The target is peptide methionine sulfoxide reductase MsrA from Mycoplasmatota: MKKEIFVAGGCFWGVEAYFSRIKGIESTAVYYINGGYEGVSYKDVCQISNHVEAVKLVYDDTIINERELFYLYLQIVDPYSLNKQGNDIGTQYRIGIYTNDPLTLNEFKTINNDFIAQTSKNNHIELLPVTDQTRAEEYHQKYLQKNPSGYCHINIFSIPDKYLKDEYK

The starting design is a 74-residue minibinder: MRLRGLPRRRRRRIIRRLLRIIVRRYLREGINPFGSGQMQDRLFIMISDMFDIEEEEAFEAFEEFLRIYRELRQ

Computed backbone of the complex, before any changes:
Amino acid sequence: MKKEIFVAGGCFWGVEAYFSRIKGIESTAVYYINGGYEGVSYKDVCQISNHVEAVKLVYDDTIINERELFYLYLQIVDPYSLNKQGNDIGTQYRIGIYTNDPLTLNEFKTINNDFIAQTSKNNHIELLPVTDQTRAEEYHQKYLQKNPSGYCHINIFSIPDKYLKDEYK
Amino acid sequence: MRLRGLPRRRRRRIIRRLLRIIVRRYLREGINPFGSGQMQDRLFIMISDMFDIEEEEAFEAFEEFLRIYRELRQ
Repeated sequence: MKKEIFVAGGCFWGVEAYFSRIKGIESTAVYYINGGYEGVSYKDVCQISNHVEAVKLVYDDTIINERELFYLYLQIVDPYSLNKQGNDIGTQYRIGIYTNDPLTLNEFKTINNDFIAQTSKNNHIELLPVTDQTRAEEYHQKYLQKNPSGYCHINIFSIPDKYLKDEYK
Repeated sequence: MRLRGLPRRRRRRIIRRLLRIIVRRYLREGINPFGSGQMQDRLFIMISDMFDIEEEEAFEAFEEFLRIYRELRQ
């Protein structure tokens, strides 16, 4: 079954590049979400709005499941950092997994609760519905594919071979 | 500076010349625009405000800044 989630983990250029390389991810697009209104611009997100930079993922749950997605997500985010990922500082860089499918949202909440129990430590991963979404400007879409030497806060080459799409092996 | 009334080719030439000056200041002061998302956000805002240009042109100028920075960084 095809499912749709948004993932946030710092600058969405690197997050999009990372997830686009994973088996079972059929499409990616970068968005501004959960800031209280739609139609927000990059300039406004940088200055005055509280929207989060997020990547919309469409995945096939017969190829990759929510536990695997959460595991791979943890490889690129610091779950204990608030409004900051590495040197990406600001509320637009807060972390989370978002969907309006209540079964899928509850599955990620269960997975995160298991993670909290295993580590005995709360984290800052938002697990919420999507209350607003604005597709980011075309300049930002697939940025690292278009600009391979562009800024990236994470190692997009860290995906284990088991999860890496064949075209990247 | 007011660039709206100029042909696009002339605006781009003026912007590029000014961007080179700013890039040289960044290099002299050790400011790395590739150092964080916050640094790039601030740079985009500065470029957008400085030239008072439409969003698409602001993105072009931002990319040109980064290109010039890479060229002049030795």

A binder loop and the start of helix 2 meet the target's Asn87, Asp88, Tyr93 and Tyr151. Helix 2 continues along a helical patch of the target formed by Tyr42, Lys43, Cys46 and Gln47, while helix 3 lies against the region around target Tyr139. The structures and binding effects described here are plausible, but all are computed rather than measured. Each variant is made from, and compared with, the best design so far, called the reference.

The replacement p.Gln38Asn, in helix 2, leaves a stronger predicted binder. Glutamine only grazes the target, whereas asparagine packs against target Ile89 and hydrogen-bonds to its backbone. The shorter amide seems better placed for this loop. Binder Phe34 also gains contact with target Tyr151, although binder Asp41 loses its hydrogen bond to target Gln92. Asn38 is carried forward.

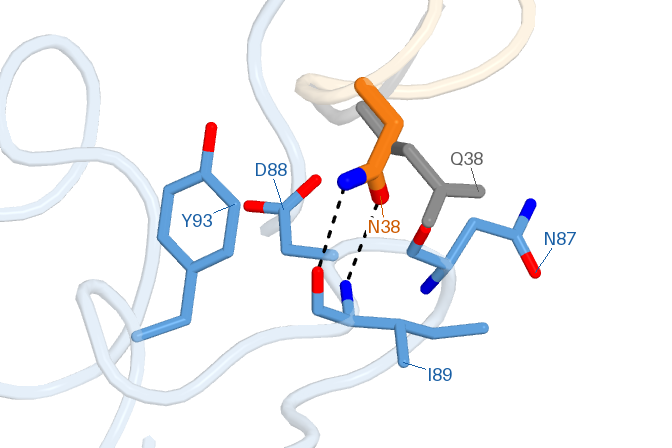
The p.Gln38Asn site, with the old side chain in gray, the new in orange, and target Asn87, Asp88, Ile89 and Tyr93 in blue. Only one of the repeated predictions is pictured each time, with dashes for its possible hydrogen bonds; the discussion ignores those that don't recur across predictions.

For p.Leu66Met, in helix 3, the predicted call is worse. Leucine brushes target Tyr143, while methionine finds no lasting partner. Binder Phe34 and Gly37 both lose their hold on target Tyr151, so the cost may be indirect.

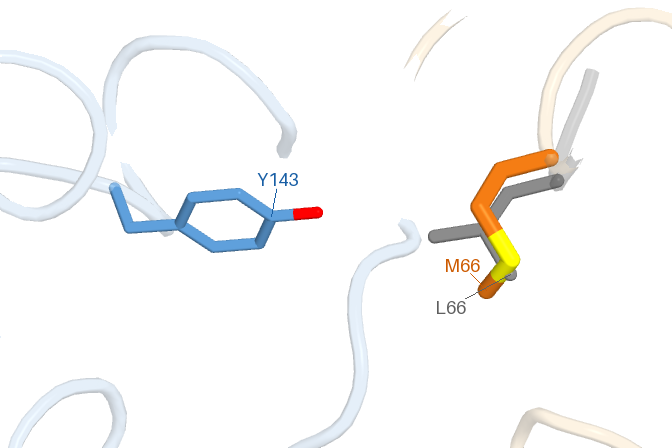
The p.Leu66Met replacement beside target Tyr143.

Computed against the reference, p.Gln40Asn in helix 2 is negative for binding. Glutamine lies against both Trp13 and Tyr151 of the target; asparagine, one methylene shorter, reaches only Trp13. Binder Phe34 also leaves Tyr151, suggesting that coverage of this ring matters.

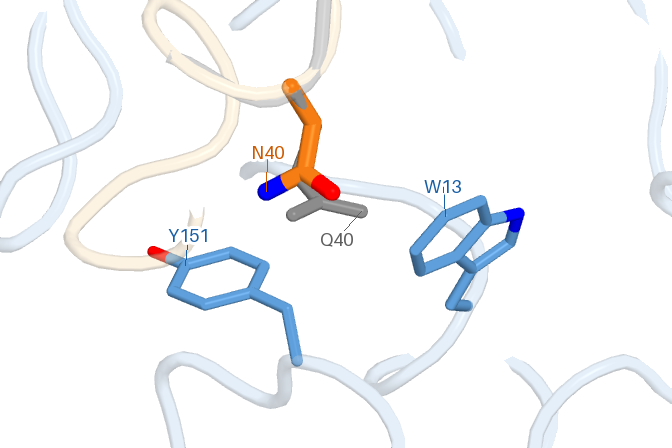
The p.Gln40Asn replacement with target Trp13 and Tyr151.

The predicted affinity of the p.Asn38Asp variant comes out behind the reference. Both the packing and the hydrogen bond with target Ile89 disappear. Aspartate matches asparagine in size but lacks its hydrogen-bond donor, which the target backbone probably requires.

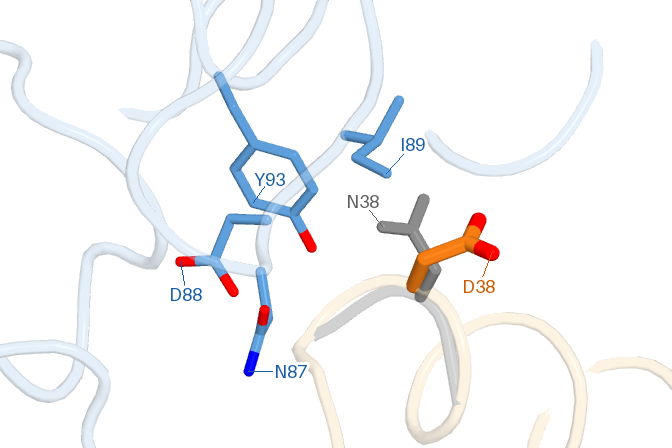
The p.Asn38Asp replacement among target Asn87, Asp88, Ile89 and Tyr93.

The replacement p.Gln40Pro gives a weaker binder in the model. Proline still touches target Trp13 and Tyr151, and contacts form farther along helix 2, but binder residues 35 to 37 lose their links to target Asn87 and Asp88. Proline's constrained backbone may distort the neighbouring turn.

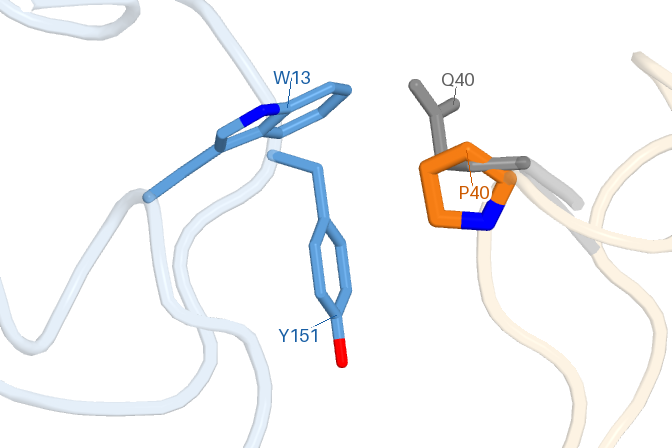
The p.Gln40Pro replacement with target Trp13 and Tyr151.

For p.Asp41Ala, in helix 2, the prediction is essentially no difference. Alanine keeps contact with target Cys46 but gives up hydrogen bonds to target Tyr42 and Tyr93. Removing a negative charge near target Glu53 may offset that loss. The reference retains Asp41.

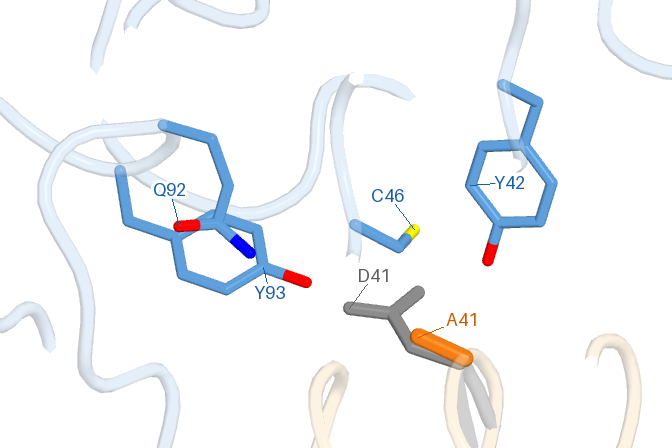
The p.Asp41Ala replacement among target Tyr42, Cys46, Gln92 and Tyr93.

The computed outcome of p.Ser48Glu, in helix 2, is negative for binding. Serine scarcely reaches target Lys43, while glutamate forms a salt bridge with it. The contacts do not explain the decline, though that lysine already has a partner in binder Asp49.

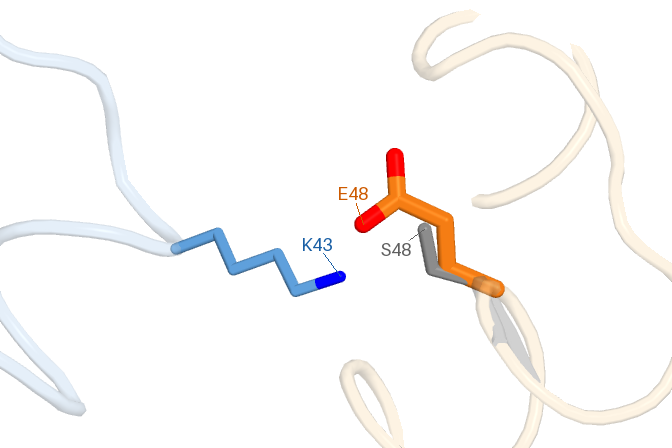
The p.Ser48Glu replacement beside target Lys43.

With p.Phe44Trp, also in helix 2, modelled affinity falls behind the reference. Tryptophan preserves phenylalanine's packing against target Tyr42 and adds target Lys43. The larger ring may fit less comfortably, although the contacts themselves show no penalty.

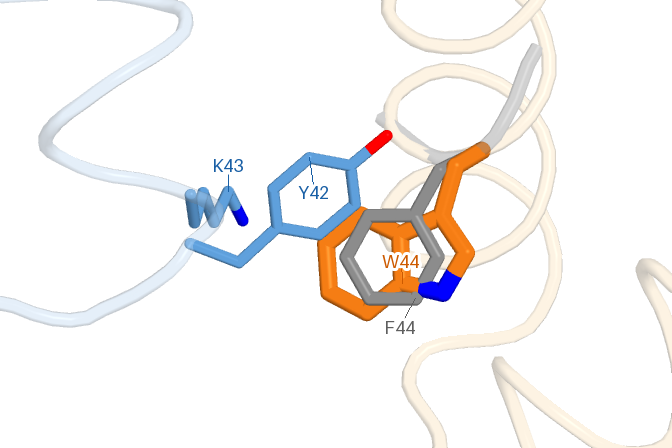
The p.Phe44Trp replacement with target Tyr42 and Lys43.

The replacement p.Gly37Ala, at the start of helix 2, yields a stronger predicted binder. Backbone hydrogen bonds to target Asp88 and Tyr151 persist, and alanine now nestles against both residues and target Cys11 and Tyr93. Its methyl group apparently fills a small cavity, outweighing the lost contact between binder Gln40 and target Trp13. Ala37 joins Asn38 in the reference.

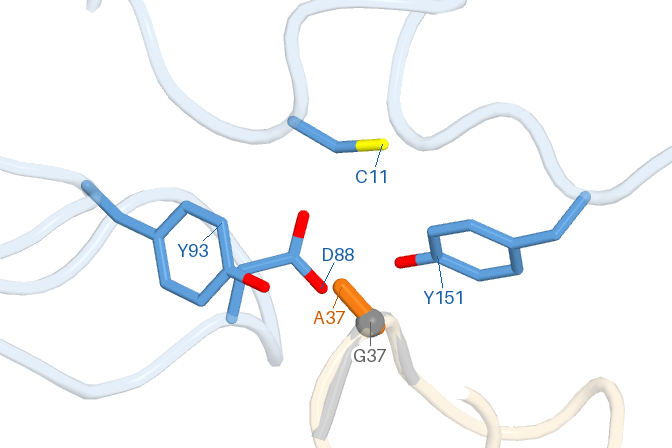
The p.Gly37Ala replacement among target Cys11, Asp88, Tyr93 and Tyr151.

For p.Phe44Asp, the predicted call is far worse. Phenylalanine rests against target Tyr42, but the aspartate variant cannot be placed reliably on the target, so its contacts are unknown. Together with the tryptophan result, this suggests a need for a nonpolar group of about phenylalanine's size.

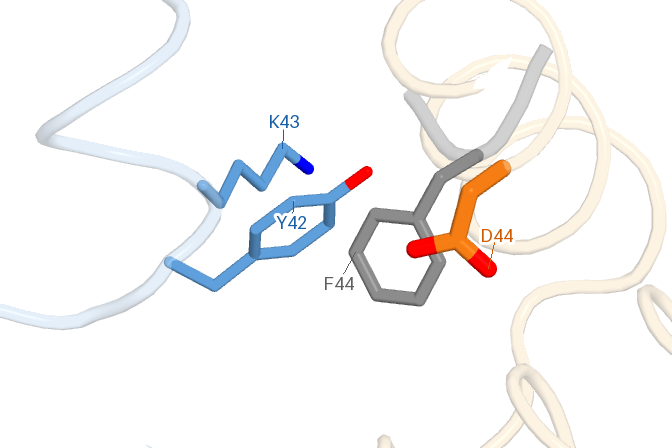
The p.Phe44Asp replacement with target Tyr42 and Lys43.

Computed against the reference, p.Ser36Val in the loop is strongly negative for binding. Serine touches target Asn87, whereas valine makes no stable contact. Despite new contacts elsewhere, binder Ala37 loses its packing with target Cys11 and its hydrogen bond to target Asp88. The branched side chain may unseat the turn.

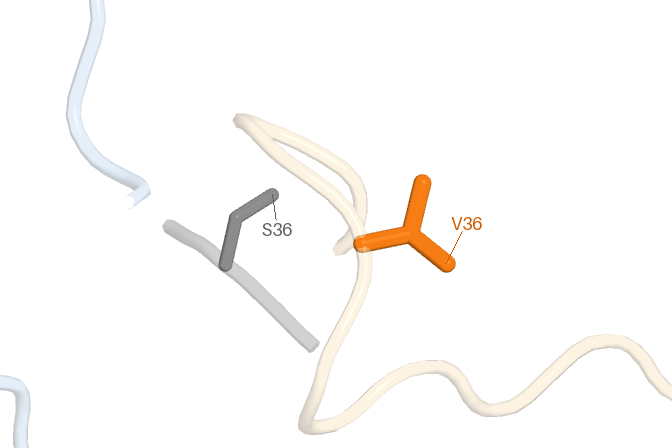
The p.Ser36Val replacement, with the old binder laid onto the new pose and no target residue near enough to draw.

The expected affinity of the helix 2 variant p.Ile45Gln comes out far behind. Isoleucine lies against target Cys46 and Gln47; glutamine leaves Cys46, touches target Lys43 and hydrogen-bonds to Gln47. The new polar bond seems a poor exchange for hydrophobic packing.

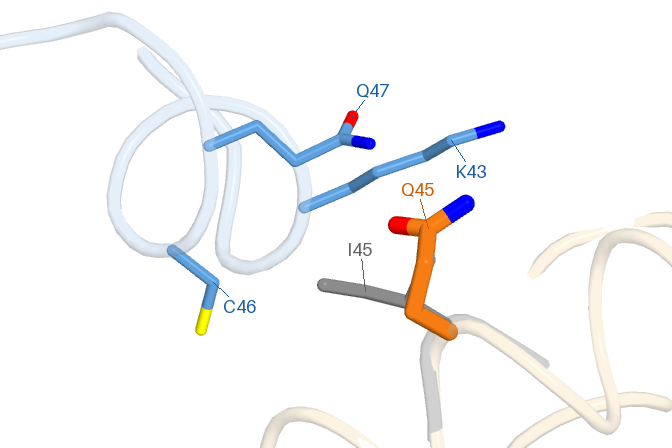
The p.Ile45Gln replacement with target Lys43, Cys46 and Gln47.

The loop replacement p.Phe34Ile leaves a weaker predicted binder. Phenylalanine sits against target Tyr151, which isoleucine only skims, and binder Ala37 loses both its packing and its hydrogen bond with that tyrosine. An aromatic partner may help hold Tyr151 in place.

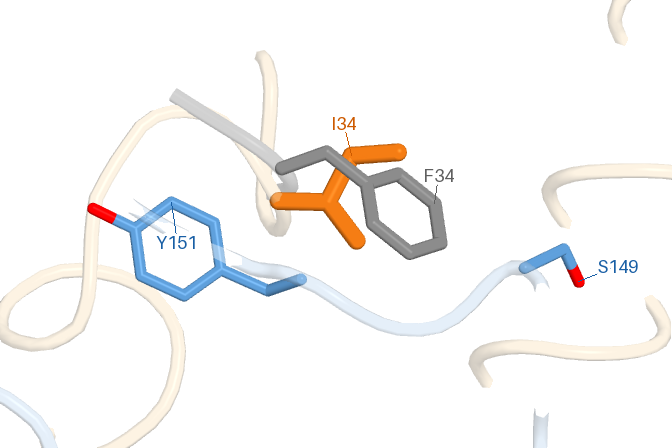
The p.Phe34Ile replacement with target Ser149 and Tyr151.

For p.Asp49Glu, in helix 2, the modelled call is about even. Either acid forms a salt bridge with target Lys43, and glutamate's added packing against the lysine brings no evident benefit. Asp49 stays.

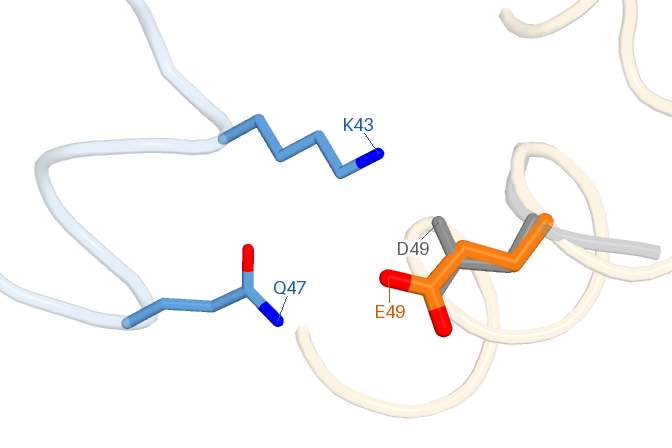
The p.Asp49Glu replacement with target Lys43 and Gln47.

The computed outcome of p.Gly35Tyr, in the loop, is positive for binding. Tyrosine keeps glycine's backbone hydrogen bond to target Asn87 and adds packing and a side-chain hydrogen bond there. This fuller grip plausibly explains the gain, though helix 3 also gains contacts with target Trp13 and Tyr139, while binder Asn38 and Ile45 lose some packing. Tyr35 enters the reference.

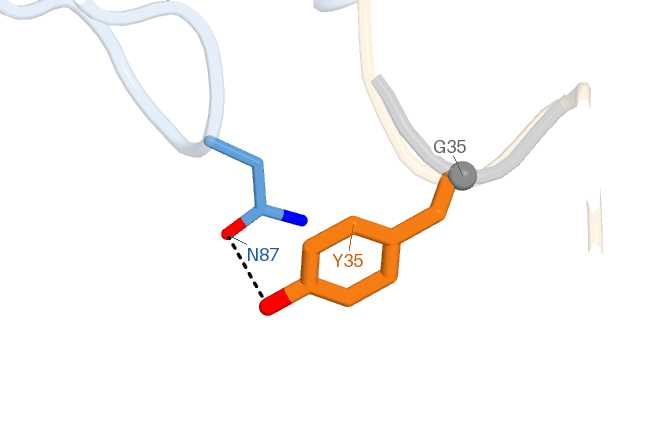
The p.Gly35Tyr replacement beside target Asn87.

With p.Ala37Thr, predicted affinity falls far behind the reference. Threonine adds a hydrogen bond to target Asp88 but loses alanine's contacts with target Cys11 and Tyr151. The cavity that accepts a methyl group appears too tight for a branched side chain.

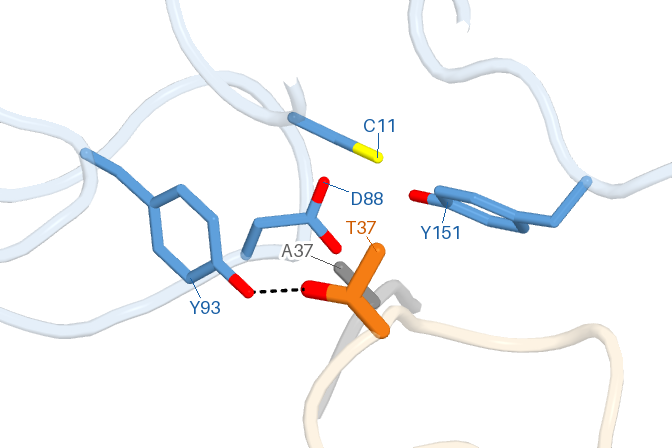
The p.Ala37Thr replacement among target Cys11, Asp88, Tyr93 and Tyr151.

The reversion p.Asn38Gln makes for a weaker binder in the model. The hydrogen bond to the backbone of target Ile89 disappears, leaving only glancing contact with Ile89 and target Tyr93. Amide length evidently still matters with Tyr35 and Ala37 present.

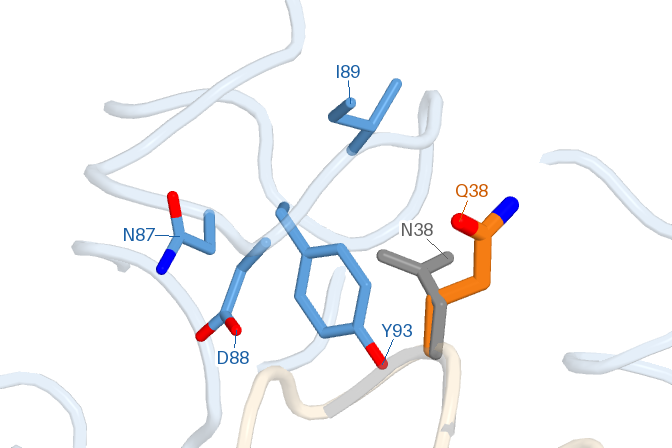
The p.Asn38Gln replacement among target Asn87, Asp88, Ile89 and Tyr93.

The best design combines p.Gly35Tyr, p.Gly37Ala and p.Gln38Asn. Its interface is confidently modelled, and it is predicted to bind far better than the starting design.

Its sequence is: MRLRGLPRRRRRRIIRRLLRIIVRRYLREGINPFYSANMQDRLFIMISDMFDIEEEEAFEAFEEFLRIYRELRQ

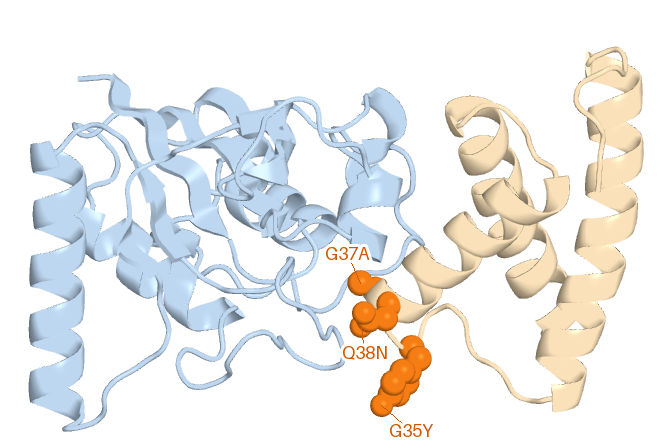
The final complex, with the target in pale blue, the binder in pale orange and the side chains that differ from the start as orange spheres.

The predictions favor a binder that fits closely where its loop enters helix 2. They prefer an aromatic ring at position 34 against target Tyr151, tyrosine at 35 and a small serine at 36 against target Asn87, and alanine at 37 beside target Cys11. Position 38 is best served by a short amide that bonds to the backbone of target Ile89, and position 40 by glutamine, long enough to span target Trp13 and Tyr151.

Farther along the binder, they favor phenylalanine at 44 against target Tyr42 and hydrophobic isoleucine at 45. Either acid serves at 49 opposite target Lys43, and position 41 tolerates alanine. In helix 3, leucine is preferred to methionine at 66; binder Phe59 and Phe62 cover target aromatic residues, but their contribution is untested.

The changes to avoid, by these predictions, are branched side chains at 36 or 37, proline or a shorter amide at 40, aspartate at 38 or 44, a larger ring at 44, glutamine at 45 and glutamate at 48. An added hydrogen bond or salt bridge does not by itself improve predicted binding, least of all when it displaces close nonpolar packing.